# Nanobody design against a DUF3168 protein

The target was a DUF3168 domain-containing protein from the Rhizobium/Agrobacterium group.

Target sequence: MSAQVDYHKALYALMTGNAALMSLIDGVHDRVPEKPFKTKNAYVSFGSAVVVDDGADCIVSDIHTRQIDVWSRKVGSIECGRIVDAVKKAVHDKDITLDDGQTVHALVDLSRIILDADGLTWHGILQVTASIEDIG

Starting nanobody, numbered sequentially along the chain: QVQLVESGGGLVQAGGSLRLSCAASGIDFRVKKMAWYRQDPGKQRALVARINQFGRIKYDDSVKGRFTISRDNAKNTVHLQMNSLKPEDTAVYYCNAETALGRENYWGQGTQVTVSS

Here is the predicted structure of the unmutated complex.
């Protein structure tokens, strides 16, 4: 029940606790403020959260995938790529202890950069996946 | 360029064994869900066995106890050990790699397995 909230909190903490990432962006937001671009012209937000049954034999667990969005109005796609890489270094291949004491392993299984429809904002997309047991 | 290359198929007598292998290149193998599917003539591909990036395994009921899926992340390979083969195991077997949400989905060319009476 709270696994999705705990996973979100853990990813938030990994990113906000990473000095290299935080030096590149204006903030990490669950709810994006009205004017999120400040002096660094970049920020990170959370996108979709998808939970599907793992379907594994003998174990009841779910696969949690959380989208992390990088928004950059810096000079070009290279600077967005640096932020995407910093996010990946903060969250990829990390062991996370949830509030119930369960340790889960987070993997980034997709990352890509596209130019947003406004023609001005580079959009970095990461999907971060973990298998989380349903402890009832 | 992503490639999944299957090997190890062939003709075998009922009761025999085969070991299928799939070598992956051009992808980040260790973060992918890996699977073997089979396709019978005129039918949709059906899951045989899956091993996800977290080591969690699922088998189709018809192969439990006879087939074993495994992965080697150091060599970027996934294997299917097929024991106690039956004529109904005859099919084309495909290696599959995908992301958790299916945004990237890759298939090999398939390898024929034929089990004679």
């Amino acid at each position: 029940m709270s696994a999705q909230v705990d996973y979100h909190k853990a990813l938030y903490a990994l990113m906000t606790g990473n000095a290299a990432l935080m030096s590149l962006i204006d903030g990490v937001h669950d709810r994006v403020p009205e004017k999120p671009f400040k002096t660094k012209n970049a920020y990170v937000s959370f996108g979709s959260a998808v939970v599907v049954d793992d379907g594994a034999d003998c174990i009841v667990s779910d696969i949690h995938t959380r989208q992390i969005d990088v928004w950059s109005r810096k000079v070009g796609s290279i600077e967005c790529g640096r932020i995407v890489d910093a996010v990946k270094k903060a969250v990829h291949d990390k062991d996370i202890t949830l509030d119930d004491g369960q340790t889960v392993h987070a993997l980034v299984d997709l990352s890509r950069i596209i130019l947003d429809a406004d023609g001005l904002t580079w959009h970095g997309i990461l999907q971060v996946t973990a298998s989380i047991e349903d402890i009832g | 360029q992503v490639q999944l290359v299957e090997s190890g198929g062939g003709l075998v007598q009922a009761g025999g064994s085969l070991r299928l292998s799939c070598a992956a290149s051009g992808i980040d193998f260790r973060v992918k869900k890996m699977a073997w599917y089979r396709q019978d003539p005129g039918k949709q591909r059906a899951l045989v066995a899956r091993i996800n990036q977290f080591g969690r395994i699922k088998y189709d009921d018809s192969v439990k106890g006879r087939f074993t899926i495994s992965r080697d992340n150091a060599k970027n390979t996934v294997h299917l050990q097929m024991n106690s083969l039956k004529p109904e195991d005859t099919a084309v077997y495909y290696c599959n790699a995908e992301t958790a949400l299916g945004r990237e989905n890759y298939w090999g060319q398939g390898t024929q397995v034929t089990v004679s009476s």

All structures and binding effects here were computational predictions, not measurements.

## The target's acidic loop and strand surface

The first candidate placed R50Q+T99A in the starting nanobody, the initial template. Binder R50 had formed a salt bridge and hydrogen bond with target D54, in an acidic loop, while T99 in CDR3 lay against target D109. The pair seemed unfavorable to predicted binding. Q50 only grazed the loop, A99 had no steady partner, and binder A100 and R103 lost contacts. Removing the charge and loosening CDR3 may both have mattered.

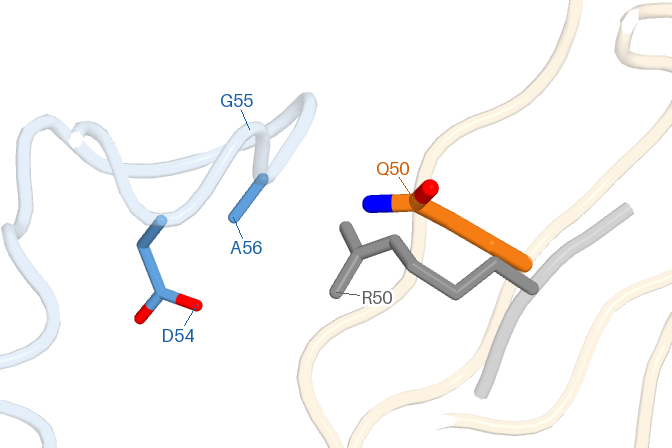
R50Q near target D54, G55 and A56, with the old side chain gray, the new one orange and target residues blue. Throughout, dashed lines are the polar contacts of just the one model drawn; some don't hold up in repeat predictions, and the text doesn't count them.

R30T+F54G+T99L changed all three binding loops. R30 in CDR1 had paired with target D93, F54 in CDR2 had covered target I63, L107, T129, A130 and S131, and T99 had touched target D109. Carrying these mutations, the binder was predicted to attach far less firmly. No reliable pose emerged. Stripping the ring from a largely nonpolar patch was one plausible cause.

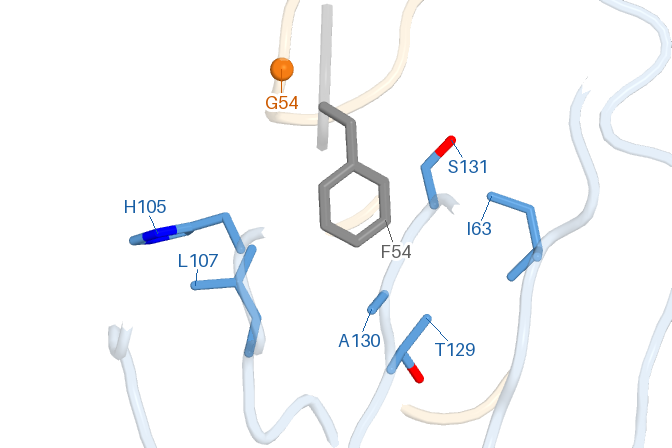
F54G, laid onto the template's pose, with target I63, L107 and T129.

R50Q+A100D altered the arginine paired with target D54 and a CDR3 alanine that touched target T129 and hydrogen-bonded through its backbone to target D109. The modelled grip was greatly loosened, and no placement could be trusted. Both mutations made the binder more negative near target aspartates, which probably disfavored docking.

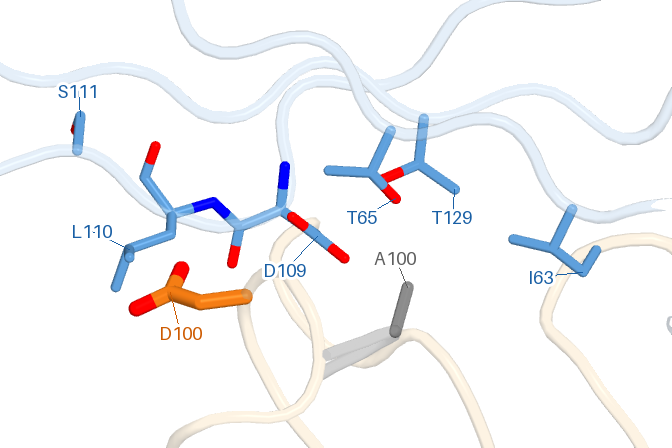
A100D, overlaid on the template's pose, near target D109 and T129.

R30N+E104M replaced the partner of target D93 and a CDR3 glutamate resting on target L110. Here predicted binding suffered severely. The complex was too uncertain to reveal which mutation was responsible, and the starting nanobody remained the template.

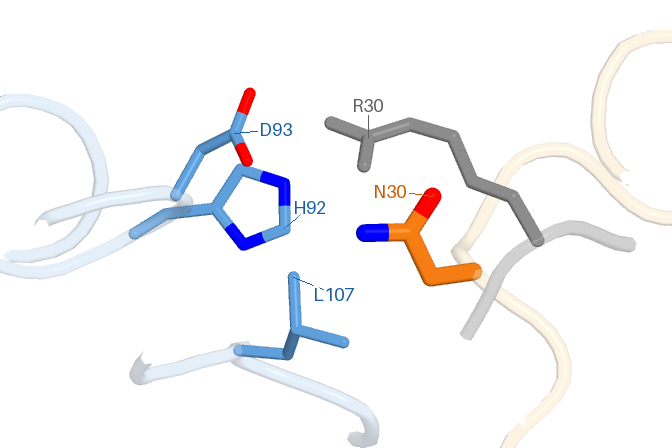
R30N, superimposed on the template's pose, near target H92, D93 and L107.

F54W+T99N changed the ring on the target's I63/L107 patch and the threonine against target D109. In this variant the predicted hold was stronger, and it became the template. W54 kept the patch covered and added a hydrogen bond to the backbone of target H105, while N99 still touched target D109. Tryptophan's broad ring and hydrogen-bond donor may have outweighed the losses: the salt bridges from binder R50 and R56 to target D54, and R103's contact with target L110.

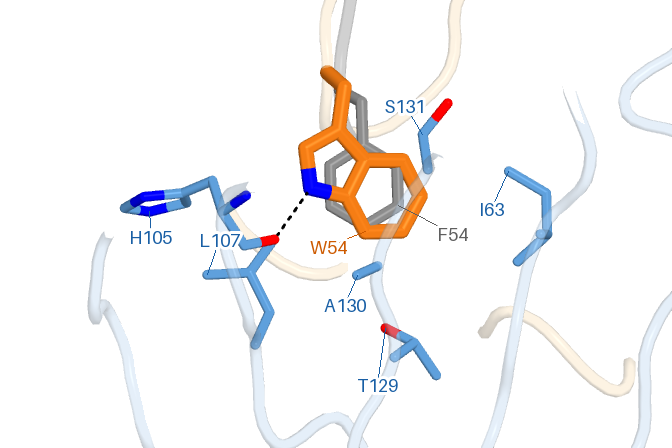
F54W among target I63, H105, L107 and T129.

## Around target D109 and D57

V31P+Y59V+N99K came next. V31 in CDR1 had touched target L107 and D109, the backbone of Y59 in CDR2 had bonded to target D57, and N99 had lain against target D109. Following these mutations, the target was expected to be bound far worse than by the template. With no dependable pose, distortion of CDR1 by proline or crowding by lysine remained guesses.

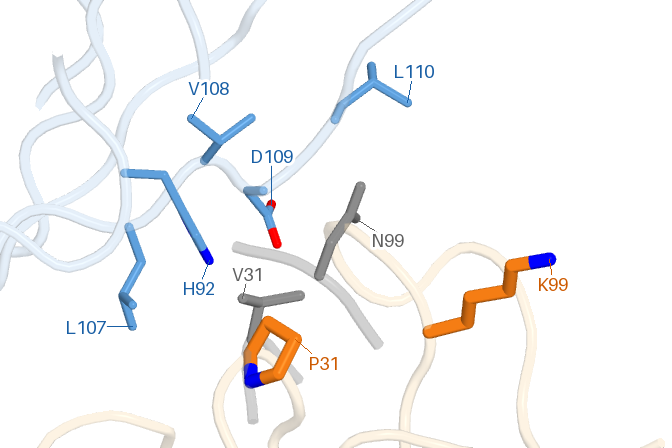
V31P and N99K near target L107, D109 and L110.

Y59E+L101I changed that backbone partner of target D57 and the CDR3 leucine packed against target V50 and T65. The combination appeared unfavorable in the prediction. E59 kept the backbone bond but brought a negative charge close to target D57, and I101 scarcely reached its partners. Repulsion and poorer packing were both plausible costs.

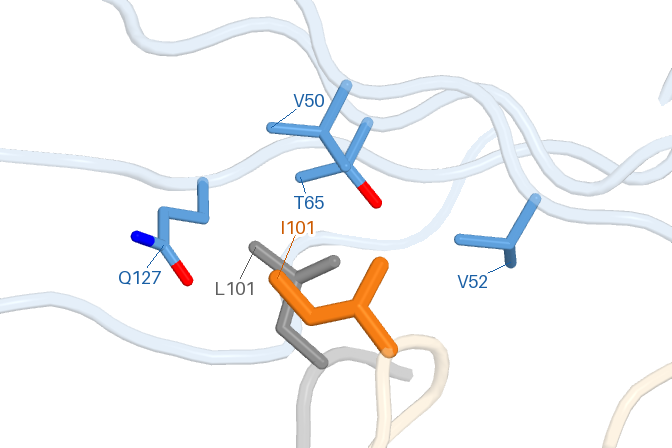
L101I beside target V50 and T65.

W54D+Y59K replaced the tryptophan on the nonpolar patch and the tyrosine bonded to target D57. With this pair, the binder was computed to attach much less firmly. It found no convincing pose. As with glycine earlier, losing the ring was a likely contributor, and burying aspartate there would be costly.

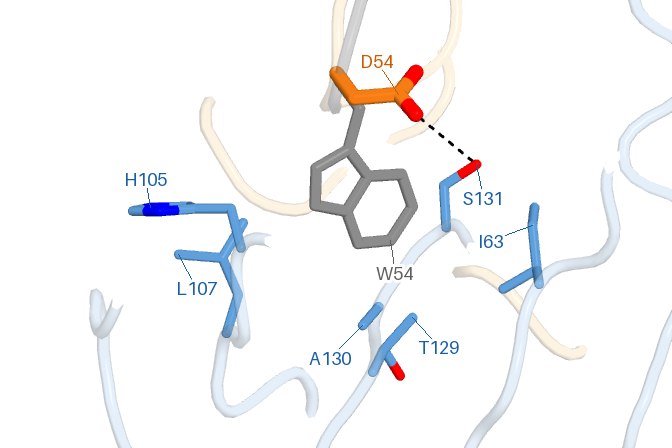
W54D against target I63, L107 and T129.

## The flanks of CDR2 and CDR3

I57L+R103E altered a CDR2 isoleucine joined backbone to backbone with target D57 and a CDR3 arginine that now only brushed target Q127. The predicted grip tightened, and both mutations entered the template. L57 kept the backbone bond, while E103 hydrogen-bonded to target Q127 despite the like charge of target D109 nearby. Binder R50 regained its salt bridge, although V31 lost contact with target D109 and K58 lost a salt bridge to target D57. The new and restored bonds may have tipped the balance.

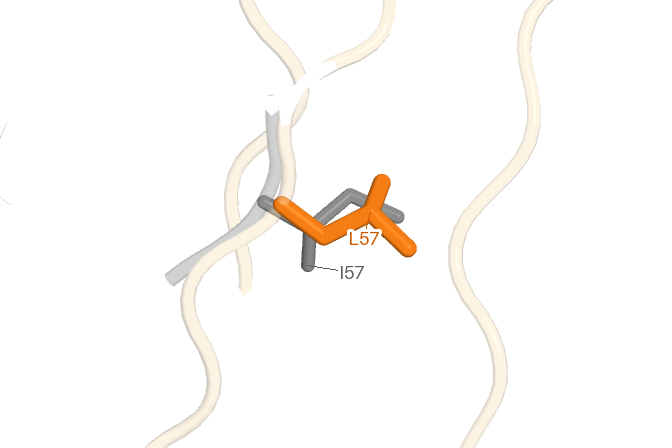
I57L, with no target residue close enough to be drawn.

R30K+E103N changed the residues bonded to target D93 and Q127, respectively. Computed binding suffered badly. K30 preserved the salt bridge and binder K58 regained its own, but N103 had no stable contact and N99 left target D109. This suggested weaker anchoring of CDR3, perhaps because asparagine was too short to reach target Q127.

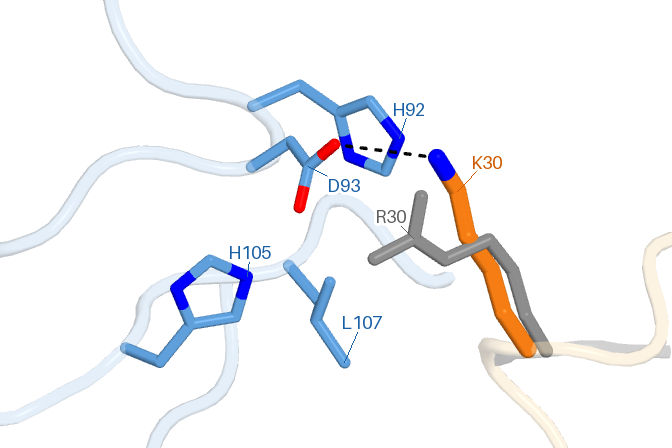
R30K near target H92 and D93.

R56F+L101Y introduced two aromatic rings. R56 in CDR2 had hydrogen-bonded to target S61 and S131 and paired with target E133, while L101 had covered target V50 and T65. The variant's modelled hold was much weaker. F56 packed against target I59 and S131 without those polar bonds, and Y101 retained only target V50. A new salt bridge from binder K33 to target D54 apparently could not compensate.

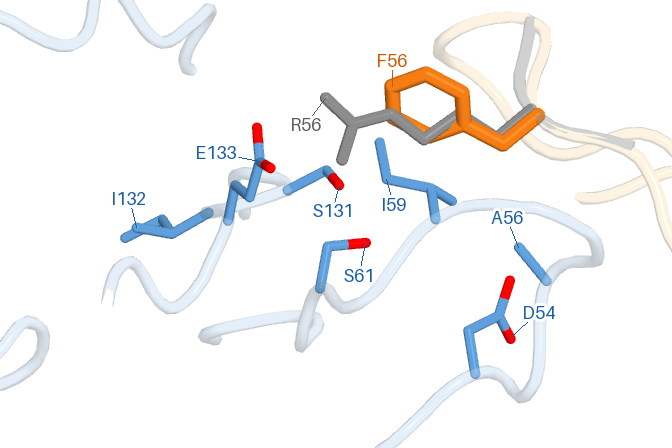
R56F among target I59, S61, S131 and E133.

R30H+Q53A+R56N shortened three side chains: the partner of target D93, a CDR2 glutamine against target L107, and the arginine reaching target S61, S131 and E133. Afterwards the target was predicted to be bound better, so this candidate became the template. H30 hydrogen-bonded to target D93, A53 hardly touched target L107, and N56 bonded to target D54 and S131. Binder V31 returned to target D109, K32 bonded to that residue's backbone, and E103 packed on target L110. Shorter side chains may have let the binder settle more closely.

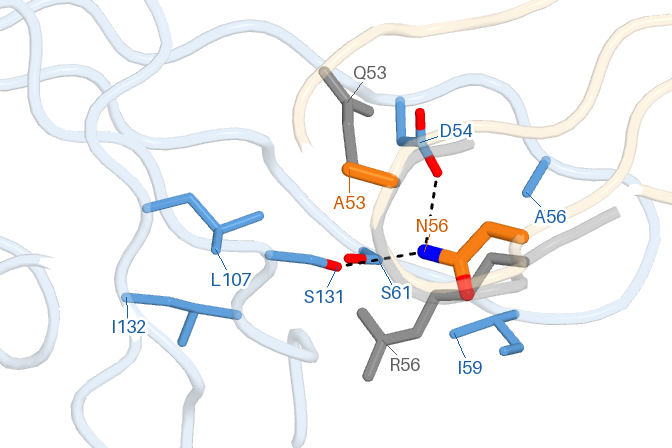
R56N and Q53A near target D54, L107 and S131.

H30R+N56R+N99T restored three starting residues, replacing H30 at target D93, N56 at target D54 and S131, and N99 at target D109. This seemed unfavorable to modelled binding. R30 and R56 recovered their salt bridges to target D93 and E133, R30 also bonded to target H92, and T99 still touched target D109. R56 lacked asparagine's bond to target D54, but the contacts did not clearly explain the decline.

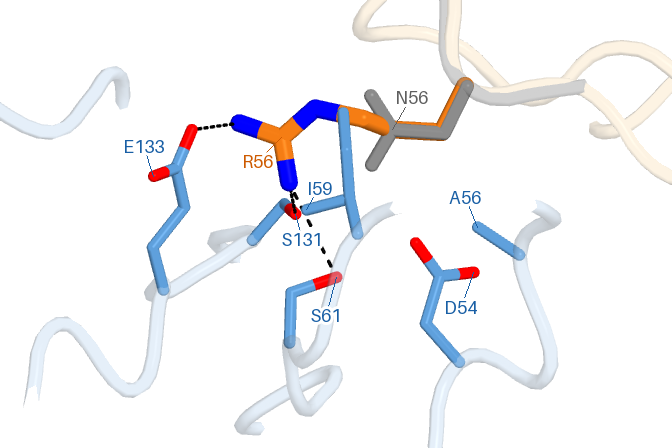
N56R among target D54, I59, S131 and E133.

## Target V50, T65 and neighboring strands

R50G+L101M changed the arginine bound to target D54 and the leucine on target V50 and T65. Carrying both, the binder was expected to attach less firmly. M101 kept leucine's partners and binder K58 paired with target D57, but G50 made no lasting contact. Losing the arginine was the likelier cost, consistent with the R50Q candidates.

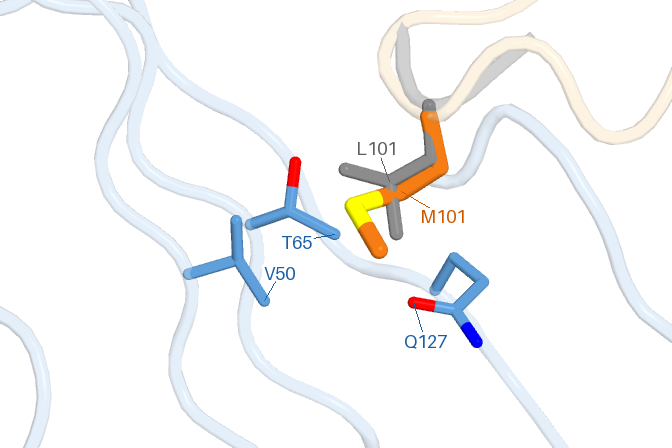
L101M beside target V50, T65 and Q127.

K32T+A100V altered two residues hydrogen-bonded to target D109, with A100 also touching target T129. The predicted grip was much loosened. V100 kept those contacts and reached target I63, but T32 lost its bond, and binder V31, E103 and E104 lost packing against target D109 or L110. The bulkier valine may have wedged the surfaces apart, or the lysine may have been holding them together.

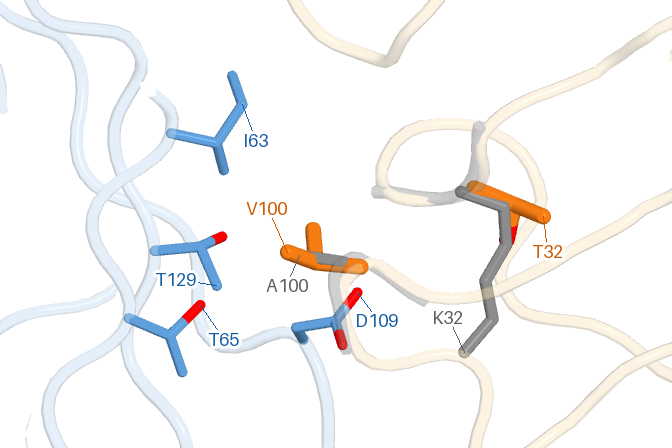
A100V and K32T near target I63, D109 and T129.

Y59P+N99K+L101V changed the residues at target D57, D109 and V50/T65, respectively. Predicted binding suffered heavily, leaving no credible pose. Proline has no backbone NH to donate, which may have broken the bond to target D57, although N99K had also appeared in an earlier candidate without a reliable pose.

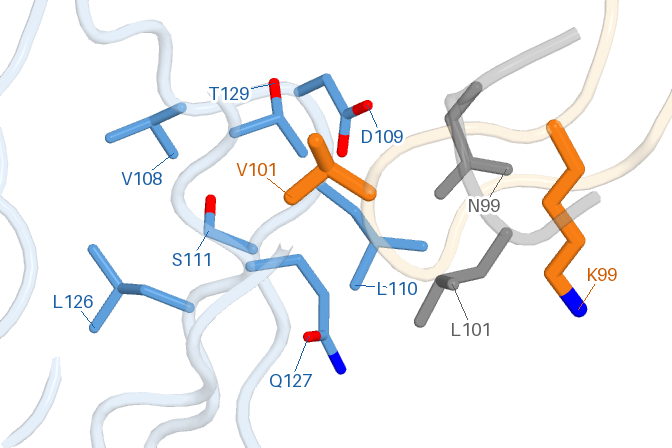
L101V and N99K, laid onto the template's pose, near target D109, Q127 and T129.

K58M+L101I replaced a CDR2 lysine that skimmed target G55 and D57, and the leucine on target V50 and T65. In this variant the computed hold was far weaker. M58 packed against target G55 and I101 kept both partners, so the contacts left the large drop unexplained. Losing a positive charge beside the acidic loop may have contributed.

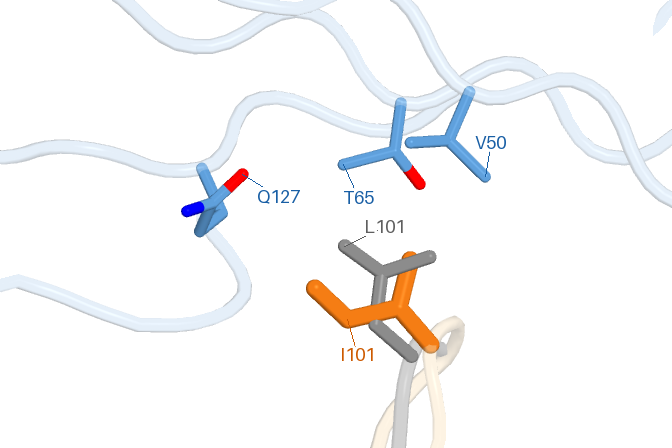
L101I next to target V50, T65 and Q127.

## What the predictions favored

The best design carried R30H+Q53A+F54W+R56N+I57L+T99N+R103E. Its interface was confidently modelled, and it was predicted to bind far better than the starting nanobody.

Final sequence: QVQLVESGGGLVQAGGSLRLSCAASGIDFHVKKMAWYRQDPGKQRALVARINAWGNLKYDDSVKGRFTISRDNAKNTVHLQMNSLKPEDTAVYYCNAENALGEENYWGQGTQVTVSS

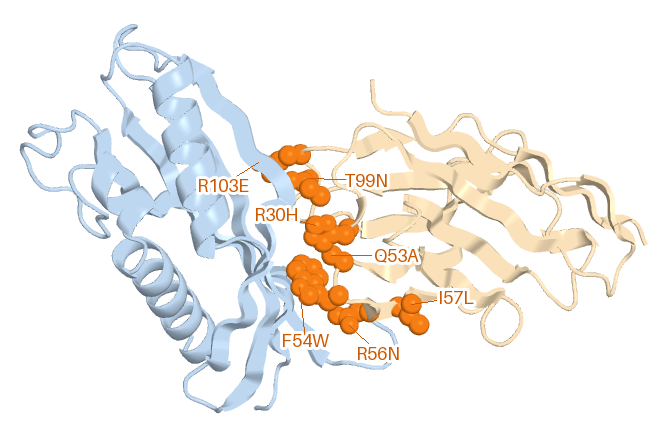
The final complex, with the target pale blue, the binder pale orange and side chains that differ from the start as orange spheres.

Because mutations always came in groups, each single-position preference was an inference. The predictions favored a large aromatic at binder position 54, tryptophan in the best design, covering target I63, L107 and T129. At the acidic loop they favored binder R50, N52 and N56 bonding to target D54, with the backbones of binder 57 and 59 and the charge of K64 holding target D57.

Along the strands, they favored binder V31, K32, N99 and a small A100 around target D109, leucine at 101 against target V50 and T65, and glutamate at 103 reaching target Q127. Histidine at binder 30 sufficed for target D93, so more salt bridges did not guarantee stronger predicted binding.

The predictions argued against removing the ring at binder 54, the positive charge at 50, 32 or 58, or the leucine at 101. They also disfavored acidic residues at 59 or 100, lysine at 99, and proline at 31 or 59.